Tuning a minibinder against a YdhG-like domain

The surface this binder covers is a stretch of beta strands and adjoining loops on a YdhG-like domain-containing protein from Alphaproteobacteria. The strands carry a mixture of arginines, glutamates and a lysine, while one loop presents a tryptophan. The binder, a 66-residue miniprotein, lays two helices across this patch.

Target sequence: MTGVAAYIAAQPSETRARLSQLRALIHEVAQGDPRIGPLSESLKWGQPSFAAATGTPLRLEARDGGGIALLTHCQTSVISEMREALGTNVRFEGNRAMLLDASAPVPQDALRLMIHRALTYRL

Starting binder sequence: SRRERLRALEREYDQFEFDFEQRMERKEERLRRNPSEANAAEIAALTRKYLAIRRKYQAQLRRLRQ

A model of the two together, with the target as the first chain:
């Protein structure tokens, strides 16, 4: 079992399902753009991390209360670009995170946009 | 105001994240070059401290947002 799989398995069942969906979505976005190339998974500081040479890493974080954060490096423009593109329909935290509330539907289109931008950031 | 306090706290949290990331990248590079139980234990301890501090920031941010 990989470190990412172990992290997800340790979560409450609803959070596991949502994290698994985000993990699958990150791989799907990477596979859908041939410029991105191989995606590597690891644990970075105890959290799932996803990296490609063409971009900046993404991390996933289970939050207290069942929420999830999709994280990027705070020195990139990813979050500021997402705020401009998505407006107030999606919650952000600082210059690092897109927040998914526990009871909210998974915003697949918003997530695809952020994931793709992060994974192509260096192109 | 609450809006000002929220923005100030988010900047402080972003700075904490950046400072920790720089420190940990250096220590992880040291471990890769010179694997040891002491270096691995240090990284594990810092990771636990990082996650605890993150949780405190996140709780404060949550309270300011409601």
């Amino acid at each position: 079992m990989t470190g990412v799989a172990a992290y997800i398995a340790a979560q409450p069942s609803e959070t596991r399902a949502r994290l698994s969906q985000l993990r699958a979505l990150i791989h799907e976005v990477a596979q859908g753009d041939p410029r991105i190339g191989p995606l590597s998974e690891s644990l970075k500081w105890g959290q799932p991390s996803f990296a490609a040479a063409t971009g900046t890493p993404l991390r996933l974080e289970a939050r207290d209360g069942g929420g999830i954060a999709l994280l990027t490096h705070c020195q990139t423009s990813v979050i500021s670009e997402m705020r401009e593109a998505l407006g107030t329909n999606v919650r952000f935290e600082g210059n690092r995170a897109m927040l998914l509330d526990a009871s909210a539907p998974v915003p697949q289109d918003a997530l695809r946009l952020m994931i793709h931008r992060a994974l192509t950031y260096r192109l | 105001s609450r809006r000002e306090r929220l923005r100030a706290l988010e900047r402080e949290y972003d700075q904490f994240e950046f400072d920790f990331e720089q420190r940990m990248e250096r220590k992880e590079e040291r471990l890769r070059r010179n694997p040891s139980e002491a270096n691995a234990a240090e990284i594990a301890a810092l990771t636990r401290k990082y996650l605890a501090i993150r949780r405190k920031y996140q709780a404060q941010l949550r309270r300011l947002r409601q």

Each mutant makes one substitution in the template, meaning the best design so far. All structures and effects on binding are computed rather than measured, so they may be mistaken.

Mutant 1. Q58->M, in the binder's second helix, is predicted to be very harmful. The glutamine hydrogen bonds to target E61 and rests against target R63. With methionine, the binder cannot be placed reliably, so there are no new contacts to inspect. A plausible reading is that this charged spot needs a polar side chain.

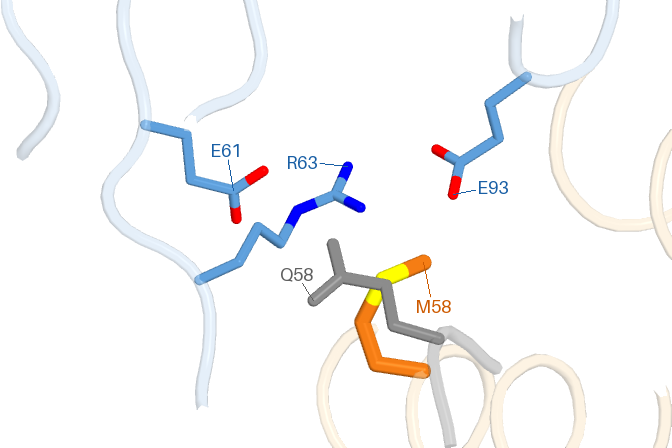
Q58->M near target E61, R63 and E93, with the old side chain in gray, the new one in orange and target residues in blue. Dashes in these pictures mark polar contacts in a single prediction; a bond that most other predictions lack is treated as absent in the text.

Mutant 2. E21->I, in the first helix, is expected to enhance affinity. The glutamate touches target W45, hydrogen bonds to target H73 and forms a salt bridge with target R96. Isoleucine keeps only the W45 contact, which suggests that a nonpolar neighbor for the tryptophan is worth more here than those polar links. This mutant becomes the template.

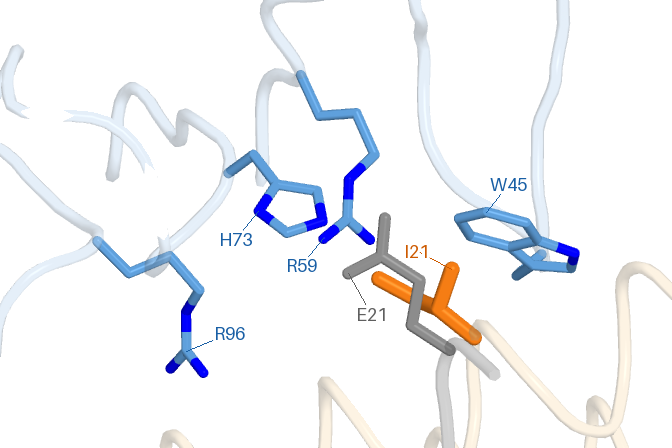
E21->I with target W45, R59, H73 and R96.

Mutant 3. For E17->W, in the first helix, the predicted effect is strongly negative. The glutamate pairs with the positive charges of target R59 and R96. Tryptophan instead leans on target H73, C74 and R96, and binder I21, T47 and Y50 lose contact with target W45. Both the missing charge and the extra bulk may contribute.

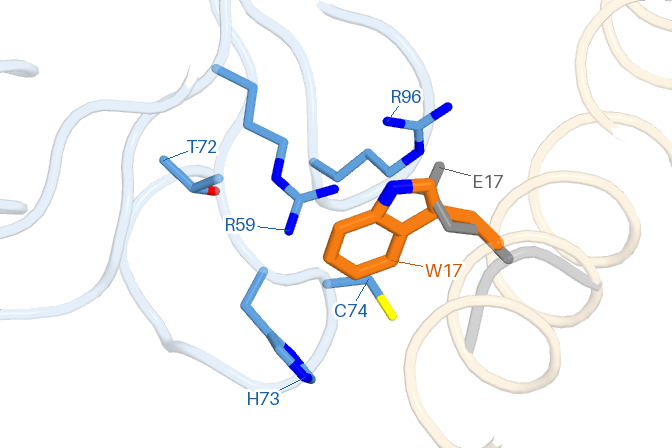
E17->W among target R59, H73, C74 and R96.

Mutant 4. Q58->H is predicted to be helpful. Histidine stays against target R63 and hydrogen bonds to it, in place of the glutamine's bond to target E61. Unlike methionine, it is a good hydrogen bonding partner, which may explain their different outcomes. The gain comes even though binder E17 loses its salt bridge to target R96 and binder L51 leaves target Q47. The template now carries I21 and H58.

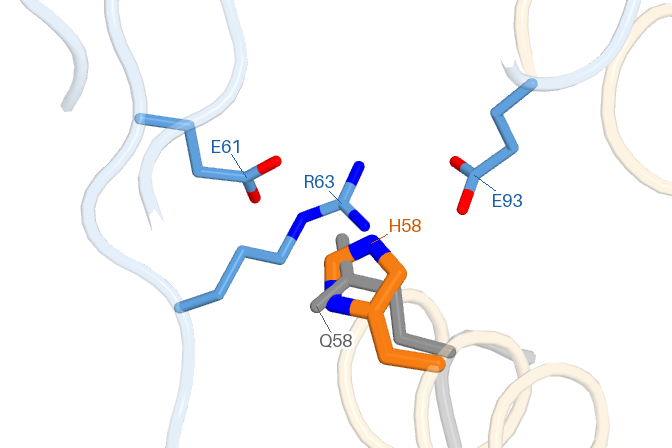
Q58->H beside target E61, R63 and E93.

Mutant 5. L31->Y, in the first helix, is expected to reduce affinity. Neither side chain makes lasting contact with the target. Some shifts elsewhere even look favorable, such as a restored salt bridge from binder E17 to target R96, so the contacts do not explain this result.

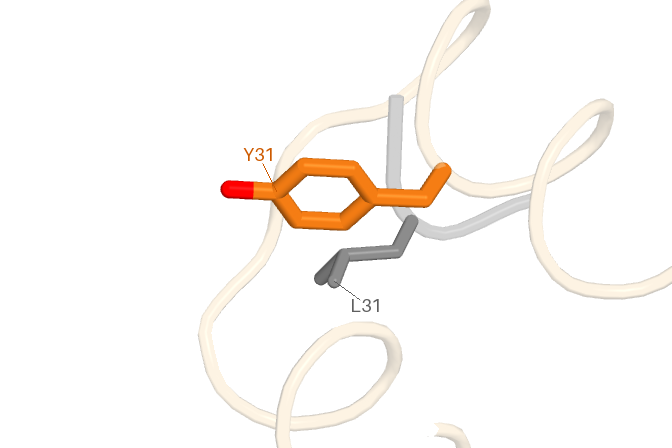
L31->Y, with no target residue near enough to draw.

Mutant 6. L61->N, in the second helix, has a large negative predicted effect. Leucine lies against target E93, whereas asparagine only grazes it, and binder Y50 loses its hydrogen bond to target R59. A glutamate has a hydrocarbon stem beneath its charged tip, and leucine probably covers that stem better than a small polar group can.

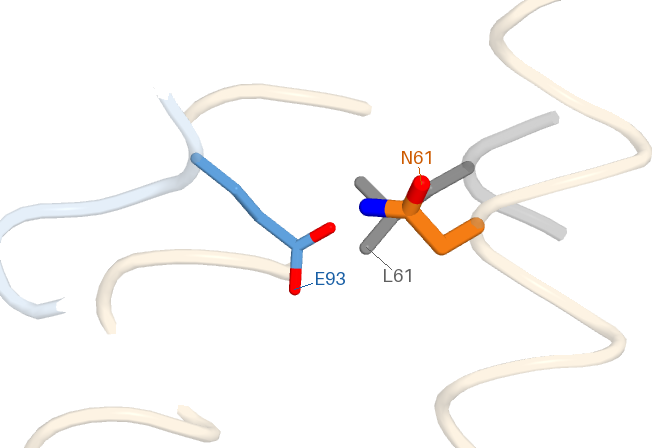
L61->N next to target E93.

Mutant 7. E28->L, in the first helix, is expected to reduce affinity sharply. The glutamate forms a salt bridge with target K44 and a hydrogen bond with target W45. Leucine touches the tryptophan but can make neither interaction. Nonpolar contact with W45, which is enough at binder position 21, appears to be a poor trade here.

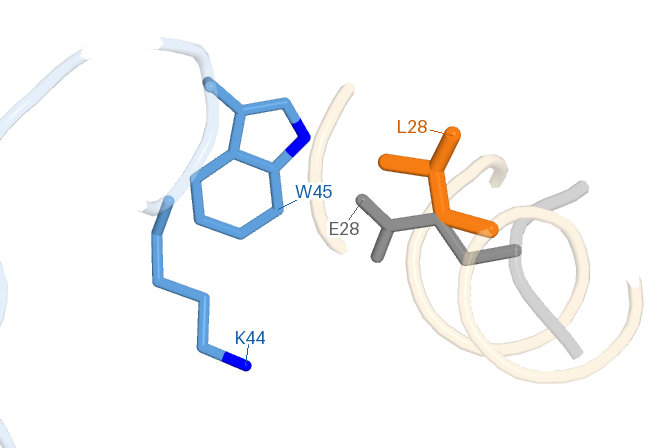
E28->L with target K44 and W45.

Mutant 8. L61->Q is predicted to be very harmful. Glutamine is longer than asparagine, yet it too makes only glancing contact with target E93, where leucine sits snugly. The likely problem with both amides is therefore polarity more than reach.

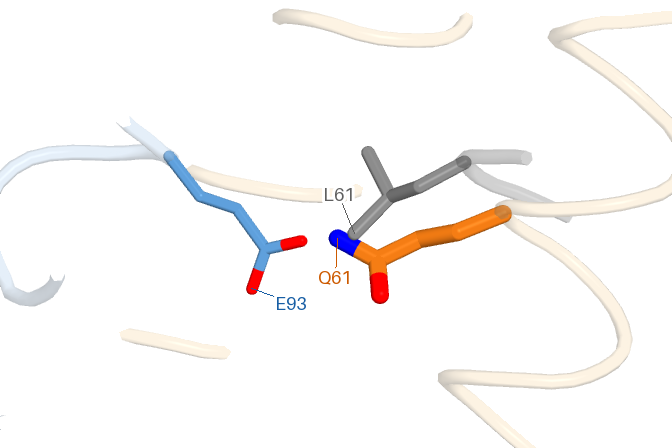
L61->Q next to target E93.

Mutant 9. L61->I is predicted to be harmless, with no clear gain. Isoleucine preserves the packing against target E93, supporting the idea that this position needs a hydrophobic side chain. Nearby, binder R65 exchanges its salt bridge with target E93 for a hydrogen bond to the backbone of target F92. The template keeps leucine.

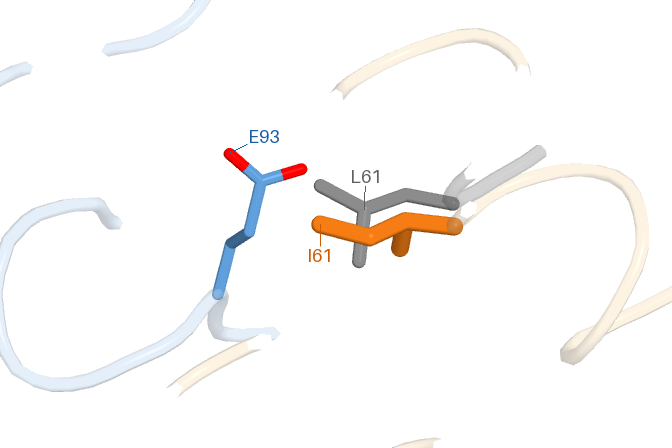
L61->I next to target E93.

Mutant 10. The predicted effect of E10->L, in the first helix, is strongly negative. Both side chains touch target E93 and G94, but only glutamate hydrogen bonds to the G94 backbone. Binder H58 also loses its bond to target R63, and binder L61 comes away from target E93. The backbone bond may help seat both helices.

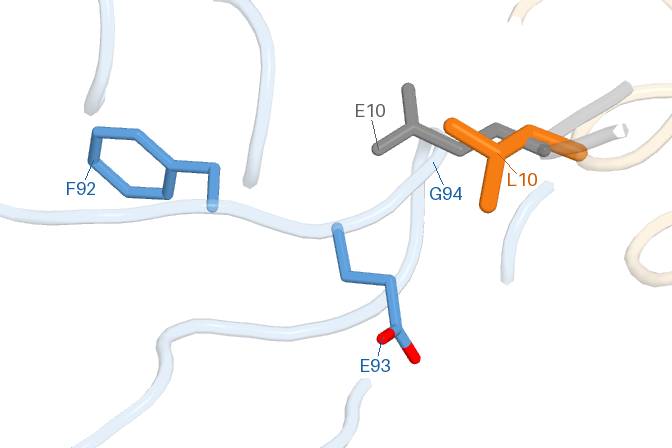
E10->L alongside target F92, E93 and G94.

Mutant 11. E17->Q is expected to reduce affinity greatly. Glutamine still lies against target R96, but the salt bridge to target R59 disappears. So do binder Y50's hydrogen bond to that same R59 and binder F20's contact with target W45. Because glutamine is nearly the size of glutamate, this points to charge more cleanly than the tryptophan substitution does.

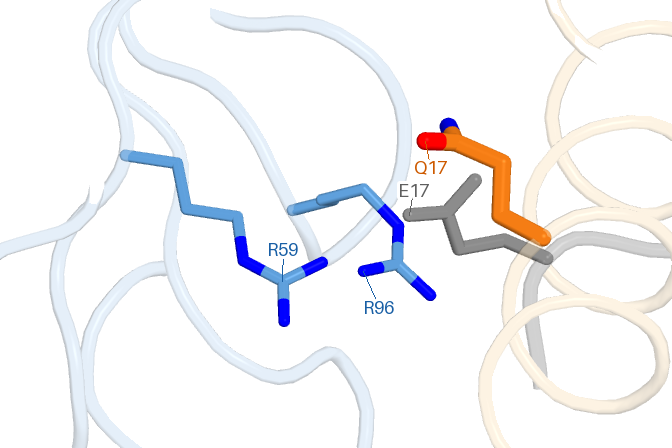
E17->Q with target R59 and R96.

Mutant 12. D14->E, in the first helix, is predicted to be harmful. Aspartate touches target C74 and G94, hydrogen bonds to the backbone of target N95 and pairs with target R96. Glutamate retains only the G94 contact. The charge is unchanged, so the extra methylene group probably carries the acid beyond its partners.

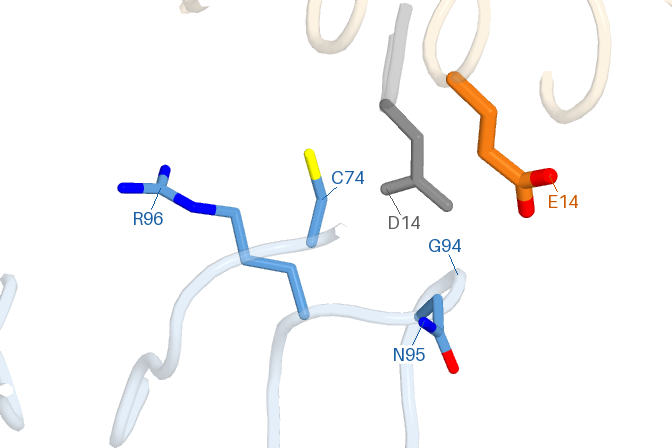
D14->E among target C74, G94, N95 and R96.

Mutant 13. E28->K has a strongly negative predicted effect. No dependable bound arrangement emerges, so the lysine's contacts are unknown. The substitution removes the acid that engages target K44 and W45, and would presumably set a positive charge beside K44. Together with the leucine result, it suggests that this position needs a negative charge.

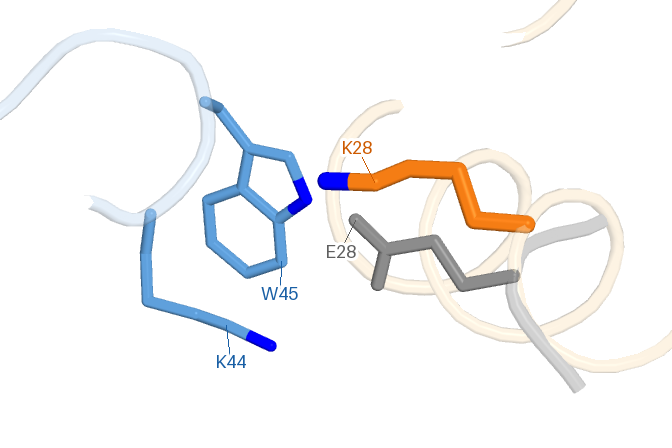
E28->K, laid onto the template's pose, with target K44 and W45.

Mutant 14. R54->K, in the second helix, is expected to enhance affinity. The arginine pairs with target E61 but sits near the positive charges of target R59, R63 and R96. Lysine keeps the salt bridge and is no longer close to R63, which may ease the repulsion. Target R96 also gains a hydrogen bond from binder Y13 and a salt bridge from binder E17, while binder L51 returns to target Q47. K54 joins the template.

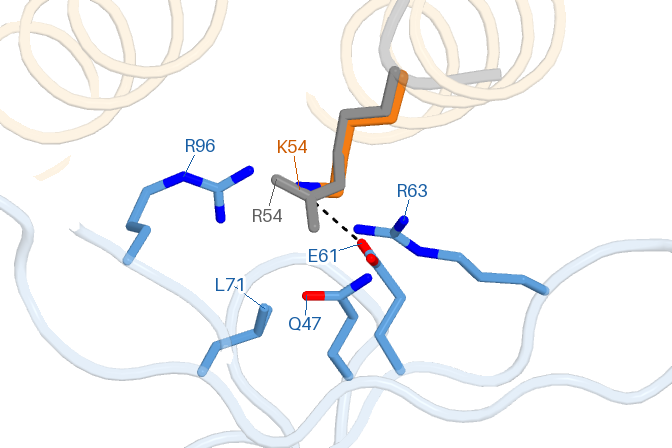
R54->K amid target Q47, E61, R63, L71 and R96.

Mutant 15. For F18->N, in the first helix, the predicted effect is neutral. Phenylalanine touches target H73 and Q75, while asparagine reaches only Q75. The aromatic ring seems to add little here, and the template stays as it is.

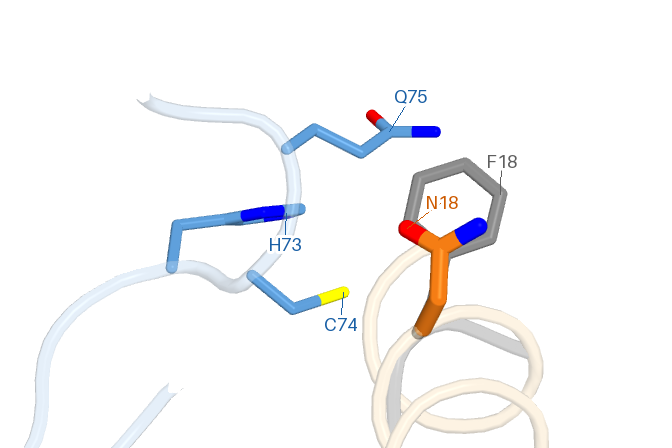
F18->N near target H73, C74 and Q75.

Mutant 16. F20->Y, also in the first helix, is expected to leave affinity about the same. Phenylalanine rests on target W45, whereas tyrosine has no persistent partner on the target. Binder E25 picks up a contact with W45, which may offset the loss. The substitution is not carried forward.

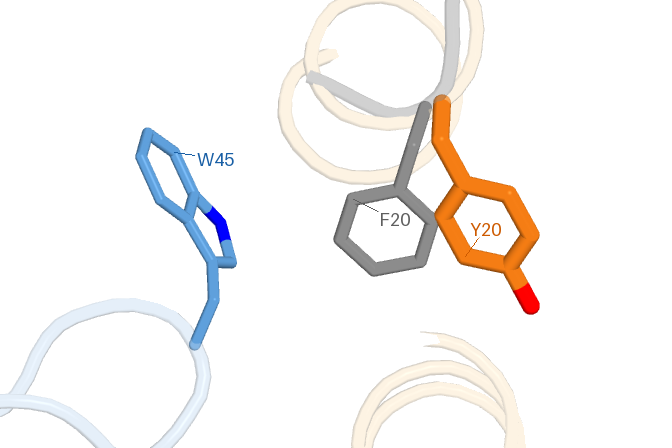
F20->Y with target W45.

The best design overall is E21->I/R54->K/Q58->H. It is predicted to be a large improvement on the starting binder, and its interface is modelled with confidence.

Final binder sequence: SRRERLRALEREYDQFEFDFIQRMERKEERLRRNPSEANAAEIAALTRKYLAIKRKYHAQLRRLRQ

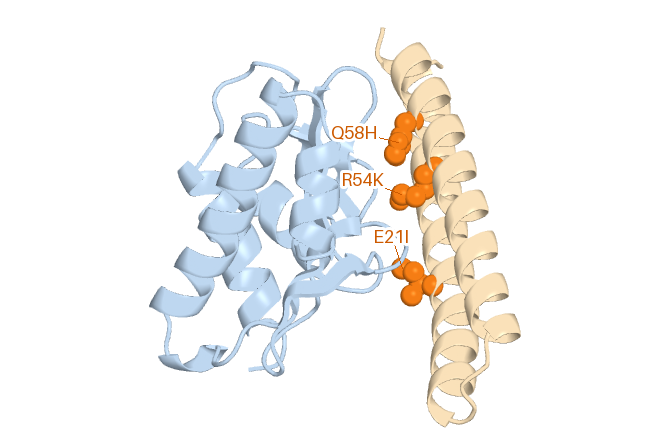
The whole final complex, with the target in pale blue, the binder in pale orange and the side chains that differ from the start as orange spheres.

On this target, the predictions favor a first helix with precisely placed acids. Binder E10 and D14 bond to the backbone of the target's G94 and N95 loop, binder D14 and E17 meet the target's arginines (R96, and for E17 also R59), and binder E28 engages target K44 and W45. They also favor a largely nonpolar surround for target W45, supplied by binder F20, I21, M24, T47 and Y50, with isoleucine preferred to glutamate at position 21.

On the binder's second helix, the predictions favor lysine at 54 to pair with target E61, histidine at 58 to hydrogen bond with target E61 and R63, and leucine or isoleucine at 61 against target E93. Binder positions 18 and 20 tolerate the substitutions tried. The changes they disfavor in the binder are removing the acid at 10, 17 or 28, lengthening it at 14, and placing tyrosine at 31, methionine at 58 or a polar amide at 61.